# Designing a minibinder against the putative N-acetyltransferase YoaA

Target, bacterial YoaA: MSSNIFSSFPKIITKRLVLREITEQDAESIYKLLSNPEVIKYDTFELFTDIKQAEDLIECFNEAFRQKRAIFWGISLGNQSEIIGFCKCEIEIPKIRADLGYDLRPEYWNRGIMTEALGAVMDFTFSKIHVNRIEASVSYGNNASIRVLEKLGFIKEGVLRKRSYWGGSYHDMVMLSILKNEY

Starting binder: MGLDFDNMIELQVSFIRSFRDAYRSGEADDETVRRIEKFVRFFESNFDVELAMEQNPEFAELYREVKEILASL

Predicted starting complex, target first:
């Protein structure tokens, strides 16, 4: 696939948000986000306890972009530089499907911010990356995320039993998806 | 619903394979080594390596090889 979208980071601007590249200078914001138990309650990995984990994760984001496998956008409000969350598009199979993920600091929940950000990412993913299907896996019981995705037109496909492992146990995941012709 | 363990595993396999290939071809510079060390450290800190090796034979082979390479540097 031509990788014009990977030649420079594809910044997105919405009504309230700037979706931009996450860099080393954002390590403190990423650490604050992922060291917050409320944020990672439904994530599939352990709470961050060391800023080095955020630095290492940012390098993973950069490498995923270099390899053209995923785009991780930092979310900031309008003219502010601080990252308050992130969202991702991971290209599982070029021209076929991608996977979405996101996190947002709790003080910004219930304001339509994540719906606004994911809507812009979905537009980009369908129109610029040209996948047929966008997927999202949500931890069982994370009803807030399911509602955001359903508002965006995702359809719940079912429960993937014990699909993920974290915290010493196996966890169910809810699979949701949306097709290009439904968008 | 932030980071997904399965997706992070697939990305790590890809990064580890890329490093192994660069090393075998003589193209692994100091920056490449630093990057793979960070990826391995992140994976070991946040995921169950033994379970990942049991579930993914390709990962198990790559991970063992890369650990040997890094130990030799």
């Amino acid at each position: 696939m031509s990788s014009n979208i990977f030649s420079s980071f594809p910044k997105i601007i919405t009504k309230r948000l700037v979706l931009r590249e996450i860099t080393e200078q954002d390590a403190e914001s990423i650490y604050k986000l992922l060291s917050n138990p409320e944020v990672i309650k439904y994530d599939t990995f352990e709470l961050f306890t060391d800023i080095k984990q955020a630095e290492d994760l940012i390098e993973c984001f950069n490498e995923a972009f270099r390899q053209k496998r995923a785009i991780f956008w930092g979310i900031s409000l309008g003219n502010q530089s601080e990252i308050i969350g992130f969202c991702k598009c991971e290209i599982e199979i070029p021209k076929i499907r991608a996977d979405l993920g996101y996190d947002l600091r709790p003080e910004y929940w219930n304001r339509g911010i994540m719906t606004e950000a994911l809507g812009a990412v979905m537009d980009f993913t369908f129109s610029k990356i040209h996948v047929n299907r966008i997927e999202a896996s949500v931890s069982y019981g994370n009803n807030a995320s399911i509602r955001v995705l359903e508002k965006l037109g995702f359809i719940k496909e079912g429960v993937l039993r014990k699909r993920s492992y974290w915290g010493g146990s196996y966890h169910d995941m809810v699979m949701l998806s949306i097709l290009k012709n439904e968008y | 619903m932030g980071l997904d363990f399965d997706n992070m595993i697939e990305l790590q396999v890809s990064f580890i394979r890329s490093f192994r290939d660069a090393y075998r071809s003589g193209e692994a510079d100091d920056e490449t080594v630093r990057r793979i060390e960070k990826f391995v450290r992140f994976f070991e800190s946040n995921f169950d390596v033994e379970l990942a090796m049991e579930q993914n034979p390709e990962f198990a082979e790559l991970y063992r090889e890369v650990k040997e390479i890094l130990a030799s540097l």

Every structure and effect described here comes from computational prediction, and none has been confirmed by experiment.

## Candidate 1: R35E

R35E, in the binder's second helix, is expected to reduce affinity. R35 lies against target E59 and forms a salt bridge with E63, although it is also close to the positive R66. With glutamate, no reliable binding geometry emerges, so new contacts cannot be assigned. Repulsion from the two target glutamates is a plausible cause. The starting design remains the running best.

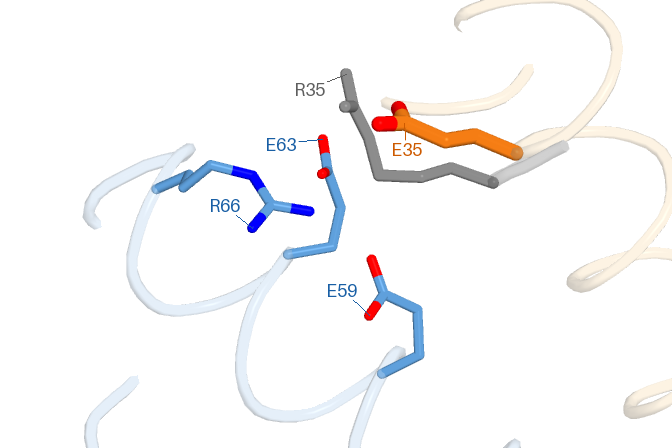
R35E near target E59, E63 and R66, with the old side chain in gray, the new one in orange and target residues in blue. These views use one predicted model apiece and draw its polar contacts as dashes; the description keeps to bonds found in a majority of the models.

## Candidate 2: N46Q

With N46Q, also in helix 2, predicted affinity rises. N46 hydrogen-bonds to target Q53. The longer glutamine instead rests against target F45, E46 and F48 and hydrogen-bonds to the E46 backbone. Binder F42 also gains contact with target F45, while binder L3 and F5 lose hydrogen bonds to T44. The extra reach toward this aromatic loop seems to outweigh those losses. N46Q is carried forward.

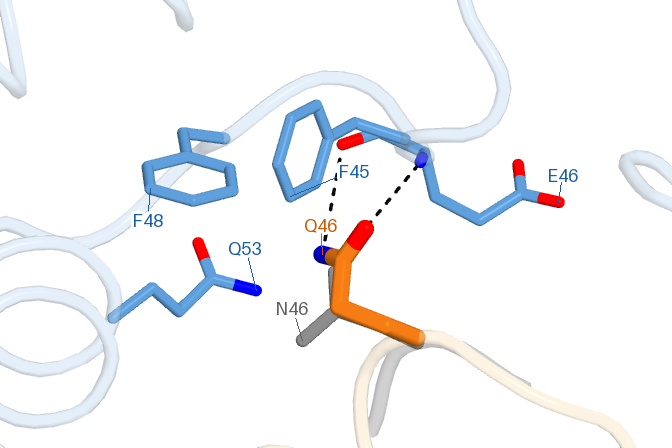
N46Q with target F45, E46, F48 and Q53.

## Candidate 3: D6E

D6E, in helix 1, leaves predicted affinity about the same. The aspartate's salt bridge with target R163 gives way to contact between glutamate and S164, and binder M1 loses a backbone hydrogen bond to target Y102. This particular salt bridge appears dispensable. The running best keeps D6.

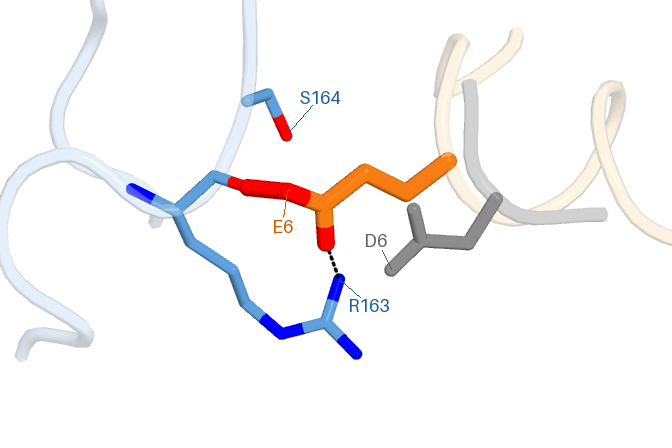
D6E with target R163 and S164.

## Candidate 4: R35E

On the design carrying Q46, R35E is predicted to destabilize the complex. The salt bridge from R35 to target E63 disappears. E35 pairs with target R66 instead, but sits close to both E59 and E63. The new ion pair apparently cannot make up for placing a carboxylate between acidic neighbors, and R35 stays.

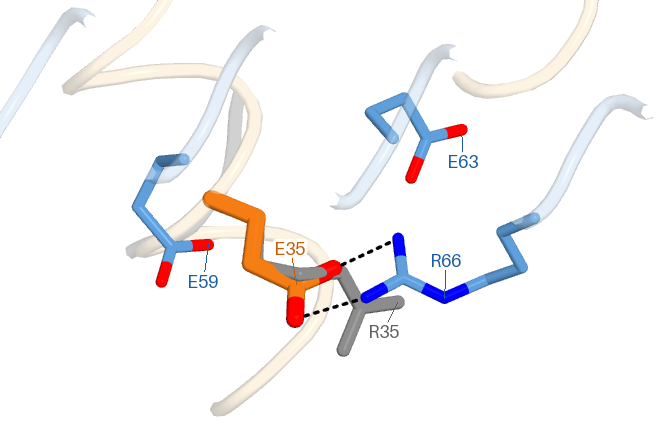
R35E with target E59, E63 and R66.

## Candidate 5: F15L, R35Y and Q46L

Predicted affinity is lower with F15L, R35Y and Q46L together. In helix 1, F15 covers target E63, A64 and Q67, whereas the smaller leucine reaches only E63. Y35 makes no persistent contact in place of arginine's salt bridge. L46 keeps contact with target F48, but loses F45 and E46 and cannot supply glutamine's hydrogen bond. Each position gives something up, so the loss cannot be assigned to any one of them. None is kept.

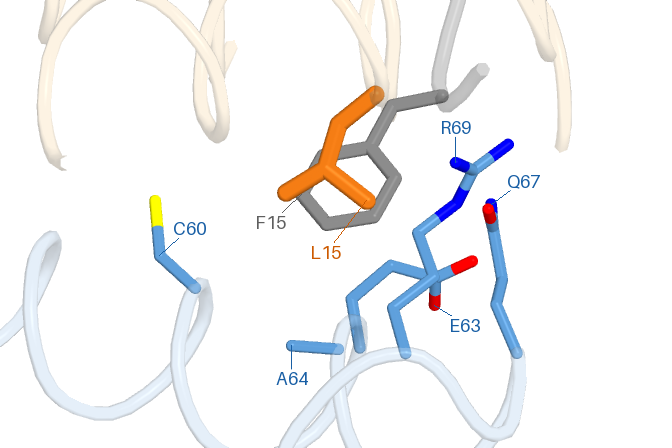
F15L with target C60, E63, A64, Q67 and R69.

## Candidate 6: F47H

F47H, in the loop after helix 2, is expected to enhance affinity. Neither the running best's phenylalanine nor the new histidine consistently touches the target. Elsewhere, binder F15 gains contact with target C60 and binder F42 with Q53, while binder S14 loses its contacts with Q67 and R69. The effect may be indirect, since the contacts do not clearly explain it. H47 joins the running best.

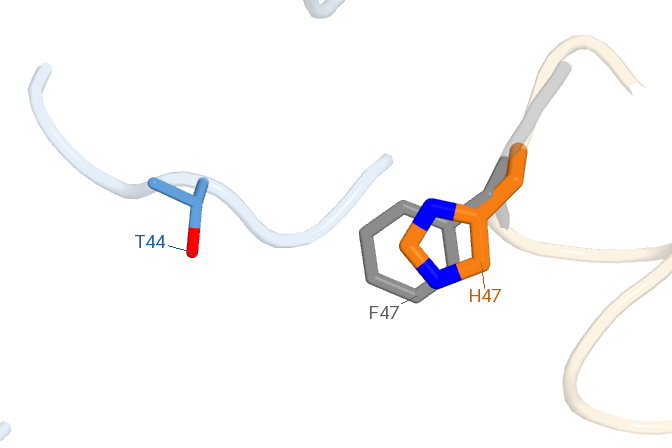
F47H with target T44.

## Candidate 7: F39M, Q46I and L51F

The combination of F39M, Q46I and L51F is predicted to stabilize the complex. In helix 2, flexible M39 covers the same target residues as phenylalanine: E59, C60 and E63. I46 trades glutamine's contact and hydrogen bond with target E46 for nonpolar contact with F45. In helix 3, F51 keeps leucine's contact with target Y165 and adds Y170.

Binder M1 and G2 also gain hydrogen bonds from their backbone to target D43, while binder S14 and S18 lose hydrogen bonds to R69 and Q67. A better nonpolar fit may account for the gain, but the individual contributions are not separated. All three substitutions are carried forward.

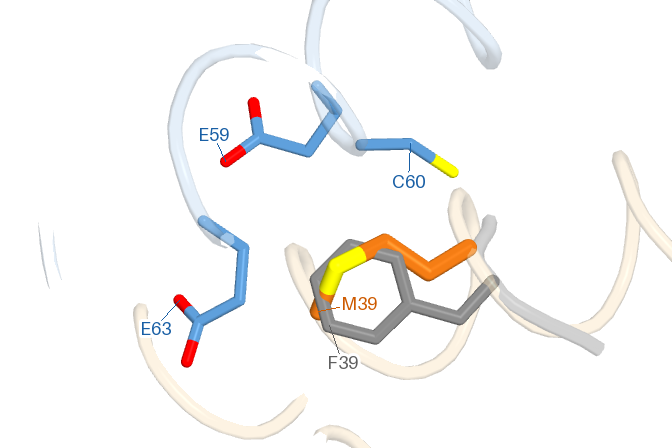
F39M with target E59, C60 and E63.

## Candidate 8: R35E

Predicted affinity falls sharply when R35E is made on the new running best. Here R35 lies against target E59, near R66, without the earlier salt bridge to E63. E35 also touches E59, bringing negative charges together, and binder M1 loses its hydrogen bond to target D43. Positive charge seems to suit this acidic stretch even without a defined ion pair. R35 is retained.

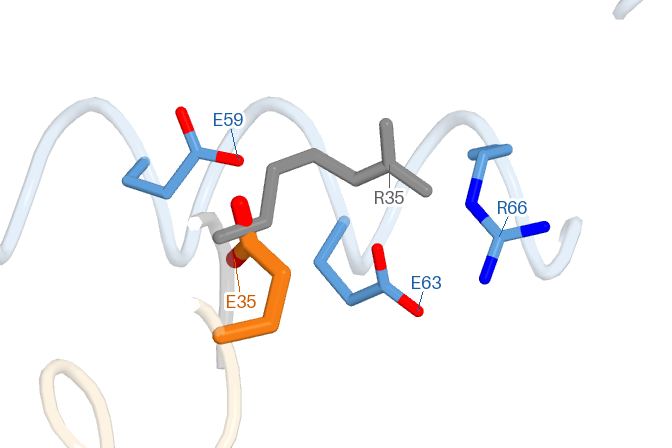
R35E with target E59, E63 and R66.

## Candidate 9: M1L, G2H and F15T

Together, M1L, G2H and F15T are expected to reduce affinity greatly. At the binder's N-terminus, M1 touches target Y102, V138 and L149, and the backbones of M1 and G2 hydrogen-bond to D43 and Y102. L1 instead lies against Y102 and W109 and bonds to D103 and N142. H2 keeps the Y102 bond and adds contacts with D103, S137 and V138, while binder L3 takes over the bond to D43.

T15 touches target E63 and hydrogen-bonds to Q67, but gives up phenylalanine's cover of C60 and A64. The rearranged terminus, the smaller side chain at 15, or both could be responsible. The running best is unchanged.

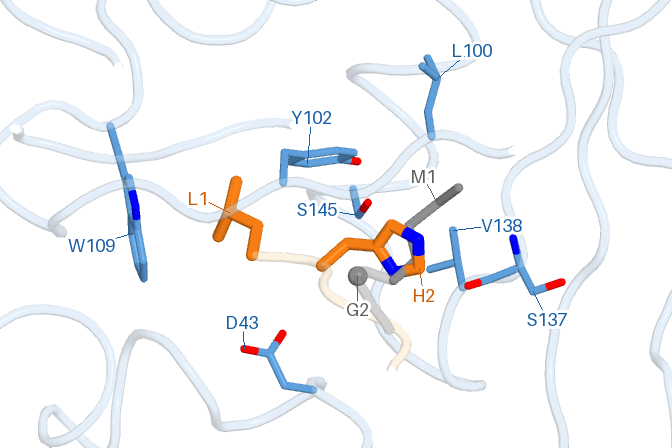
M1L and G2H, with the old binder overlaid on the new pose, beside target D43, L100, Y102, W109, S137, V138 and S145.

## Candidate 10: M39Y

M39Y gives a much lower predicted affinity. Tyrosine keeps methionine's contacts with target C60 and E63 and adds a hydrogen bond to E63, but loses E59. Binder M1 loses its bond to target D43, and binder N7 no longer rests against E90. Because phenylalanine occupied position 39 in earlier running bests, the added hydroxyl may be more troublesome than the ring itself. M39 stays.

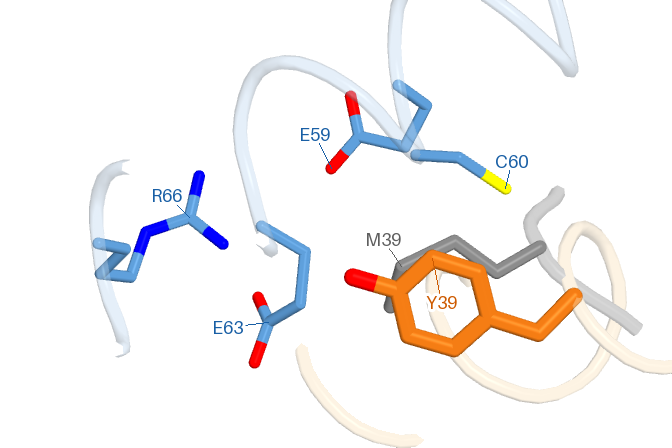
M39Y with target E59, C60, E63 and R66.

## Candidate 11: F51S

Predicted affinity is essentially unchanged by F51S. Serine still touches target Y165 but cannot reach Y170 as phenylalanine does. An aromatic ring therefore seems unnecessary here, which suggests that L51F was not the main source of the gain in candidate 7. The running best keeps F51.

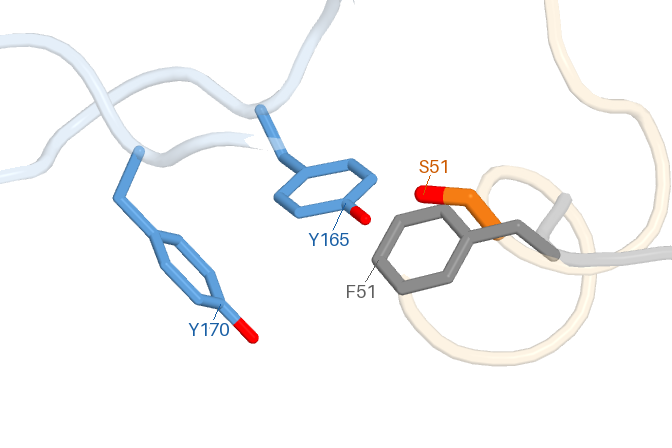
F51S with target Y165 and Y170.

## Candidate 12: D48S

D48S, in the loop before helix 3, has little effect on predicted affinity. Aspartate only grazes target Y165, and serine makes no lasting contact. The position appears peripheral, and the substitution is not adopted.

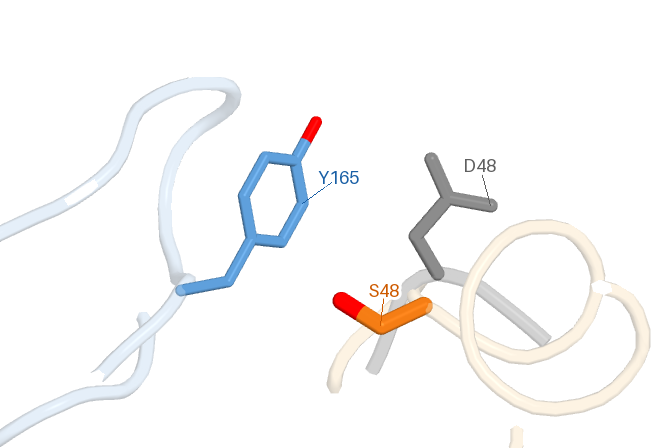
D48S with target Y165.

## Candidate 13: R35Y

R35Y on its own is predicted to destabilize the complex strongly. Tyrosine lies against target E63 instead of E59, and binder K38 now forms a salt bridge with E59. Binder M1 loses contact with target V138, and binder S14 with R69. A neutral replacement is thus disfavored too, suggesting that arginine contributes something beyond merely avoiding repulsion. R35 remains.

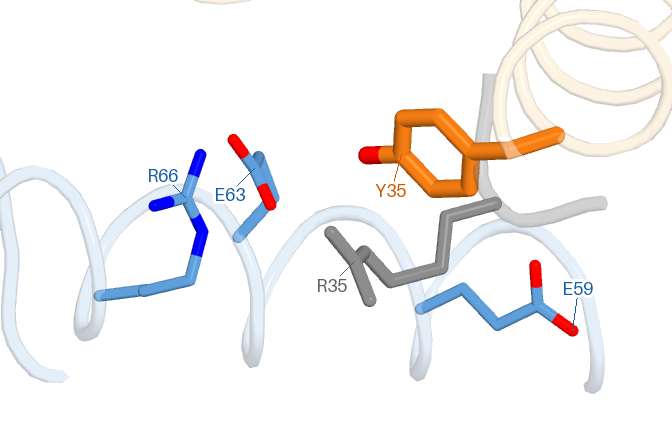
R35Y with target E59, E63 and R66.

## Candidate 14: R34N

With R34N, predicted affinity holds about steady. This helix 2 arginine only brushes target E59, and asparagine has no regular partner. Unlike its neighbor R35, it seems too far from the interface for its charge to matter much. The running best keeps R34.

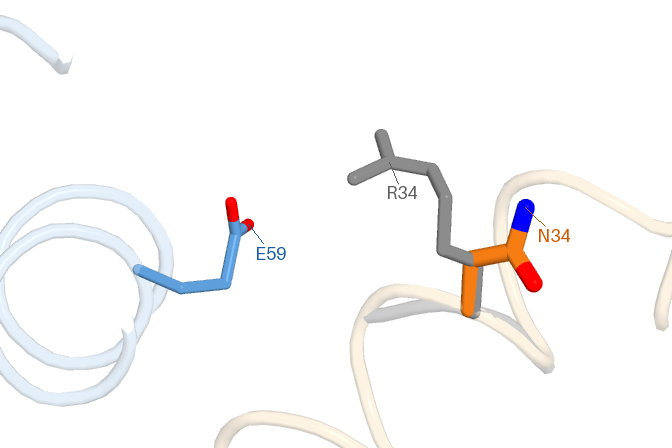
R34N with target E59.

## Candidate 15: D4E

D4E, in the N-terminal loop, causes a large fall in predicted affinity. D4 makes only marginal contact with target T44. E4 lies against target S137, V138, S139 and M173 and hydrogen-bonds to S139, and the binder settles into a different position. Binder M1 and G2 lose their bonds to target D43, and M1 leaves V138. The new contacts probably come at the cost of the terminus's original seating. D4 is kept.

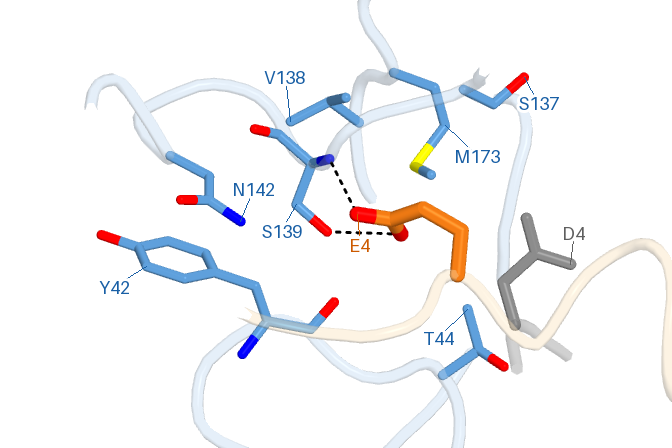
D4E, with the old binder overlaid on the new pose, beside target Y42, T44, S137, V138, S139, N142 and M173.

## Candidate 16: M1F, F15W and R41S

Predicted affinity is far lower with M1F, F15W and R41S. F1 keeps methionine's backbone bonds to target D43 and Y102, but its ring leaves V138 and L149 for a site that includes F45, F72 and F86. W15 preserves phenylalanine's contacts and adds a hydrogen bond to target Q67. In helix 2, S41 replaces arginine's salt bridge to target D56 with hydrogen bonds to K52 and D56, while binder K38 picks up a salt bridge to D56.

The plentiful contacts do not explain the decline. Crowding by the larger rings or loss of the arginine could contribute, but neither is tested alone. None of the three is kept.

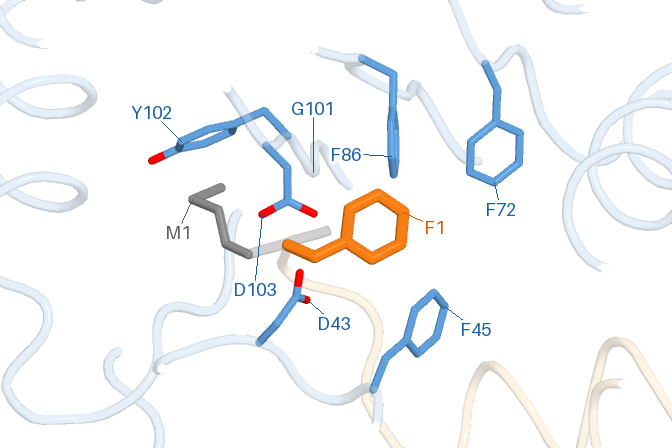
M1F with target D43, F45, F72, F86, G101, Y102 and D103.

## Candidate 17: L3Y

L3Y is expected to reduce affinity substantially. L3 fits against target F45 and L57, and its backbone hydrogen-bonds to T44. Tyrosine keeps no stable contact, and binder M1, G2 and F5 lose bonds to target D43, Y102 and T44, respectively. The larger, more polar side chain probably cannot fit leucine's site and dislodges the surrounding loop. L3 stays.

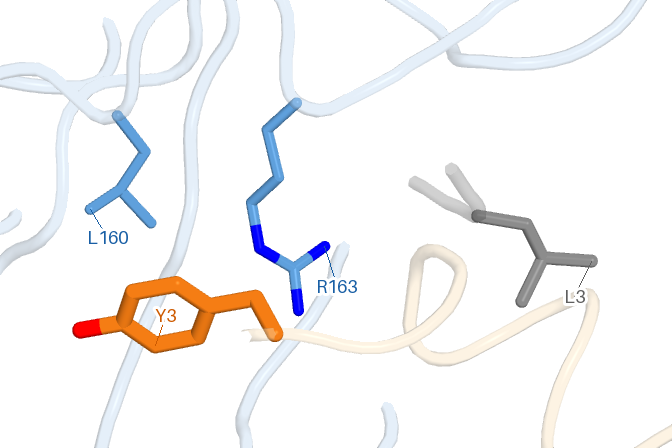
L3Y, with the old binder overlaid on the new pose, beside target L160 and R163.

## The final design

The best design overall is candidate 7, which differs from the start by F39M, N46I, F47H and L51F. Its predicted affinity is much higher than the starting binder's, and its interface is modelled with confidence.

Final binder: MGLDFDNMIELQVSFIRSFRDAYRSGEADDETVRRIEKMVRFFESIHDVEFAMEQNPEFAELYREVKEILASL

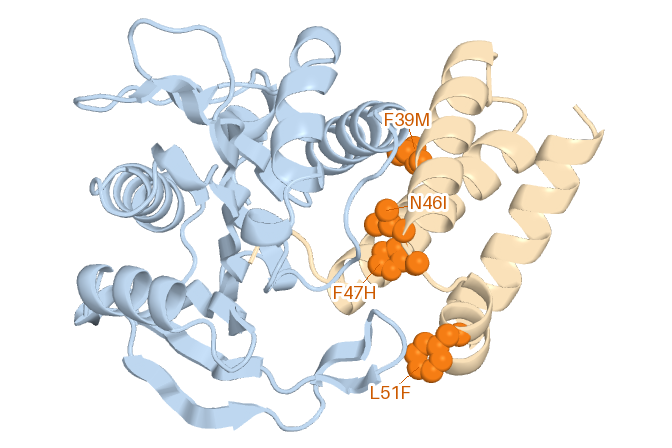
The final complex, with the target in pale blue, the binder in pale orange and side chains that differ from the start as orange spheres.

## What YoaA wants from a binder

The predictions favor keeping the binder's N-terminal M1, G2, L3 and D4. The backbone of this loop bonds to target D43, T44 and Y102, with methionine against V138 and L149 and leucine against F45 and L57. Tyrosine at 3 and glutamate at 4 are each strongly disfavored. Positions 1 and 2 were changed only in combinations, so the case for them is less direct.

Along the target helix from Q53 to Q67, the favored binder presents nonpolar F15, M39 and F42 around C60, with I46 against the nearby target F45. Tyrosine at 39 is best avoided despite its added hydrogen bond. Smaller and larger residues at 15 all appeared in designs of lower predicted affinity, though never alone, and F42 was not varied.

The acidic face of that helix favors positive binder side chains. The evidence is clearest for R35 near target E59, where both glutamate and tyrosine lower predicted affinity, and less direct for R41, which pairs with D56. Histidine is favored over phenylalanine at binder position 47, for reasons that remain unclear. Binder positions 6, 34, 48 and 51 tolerate the substitutions tried. Throughout, the predictions favor preserving the seated terminus and the helix contacts over adding new contacts that disturb them.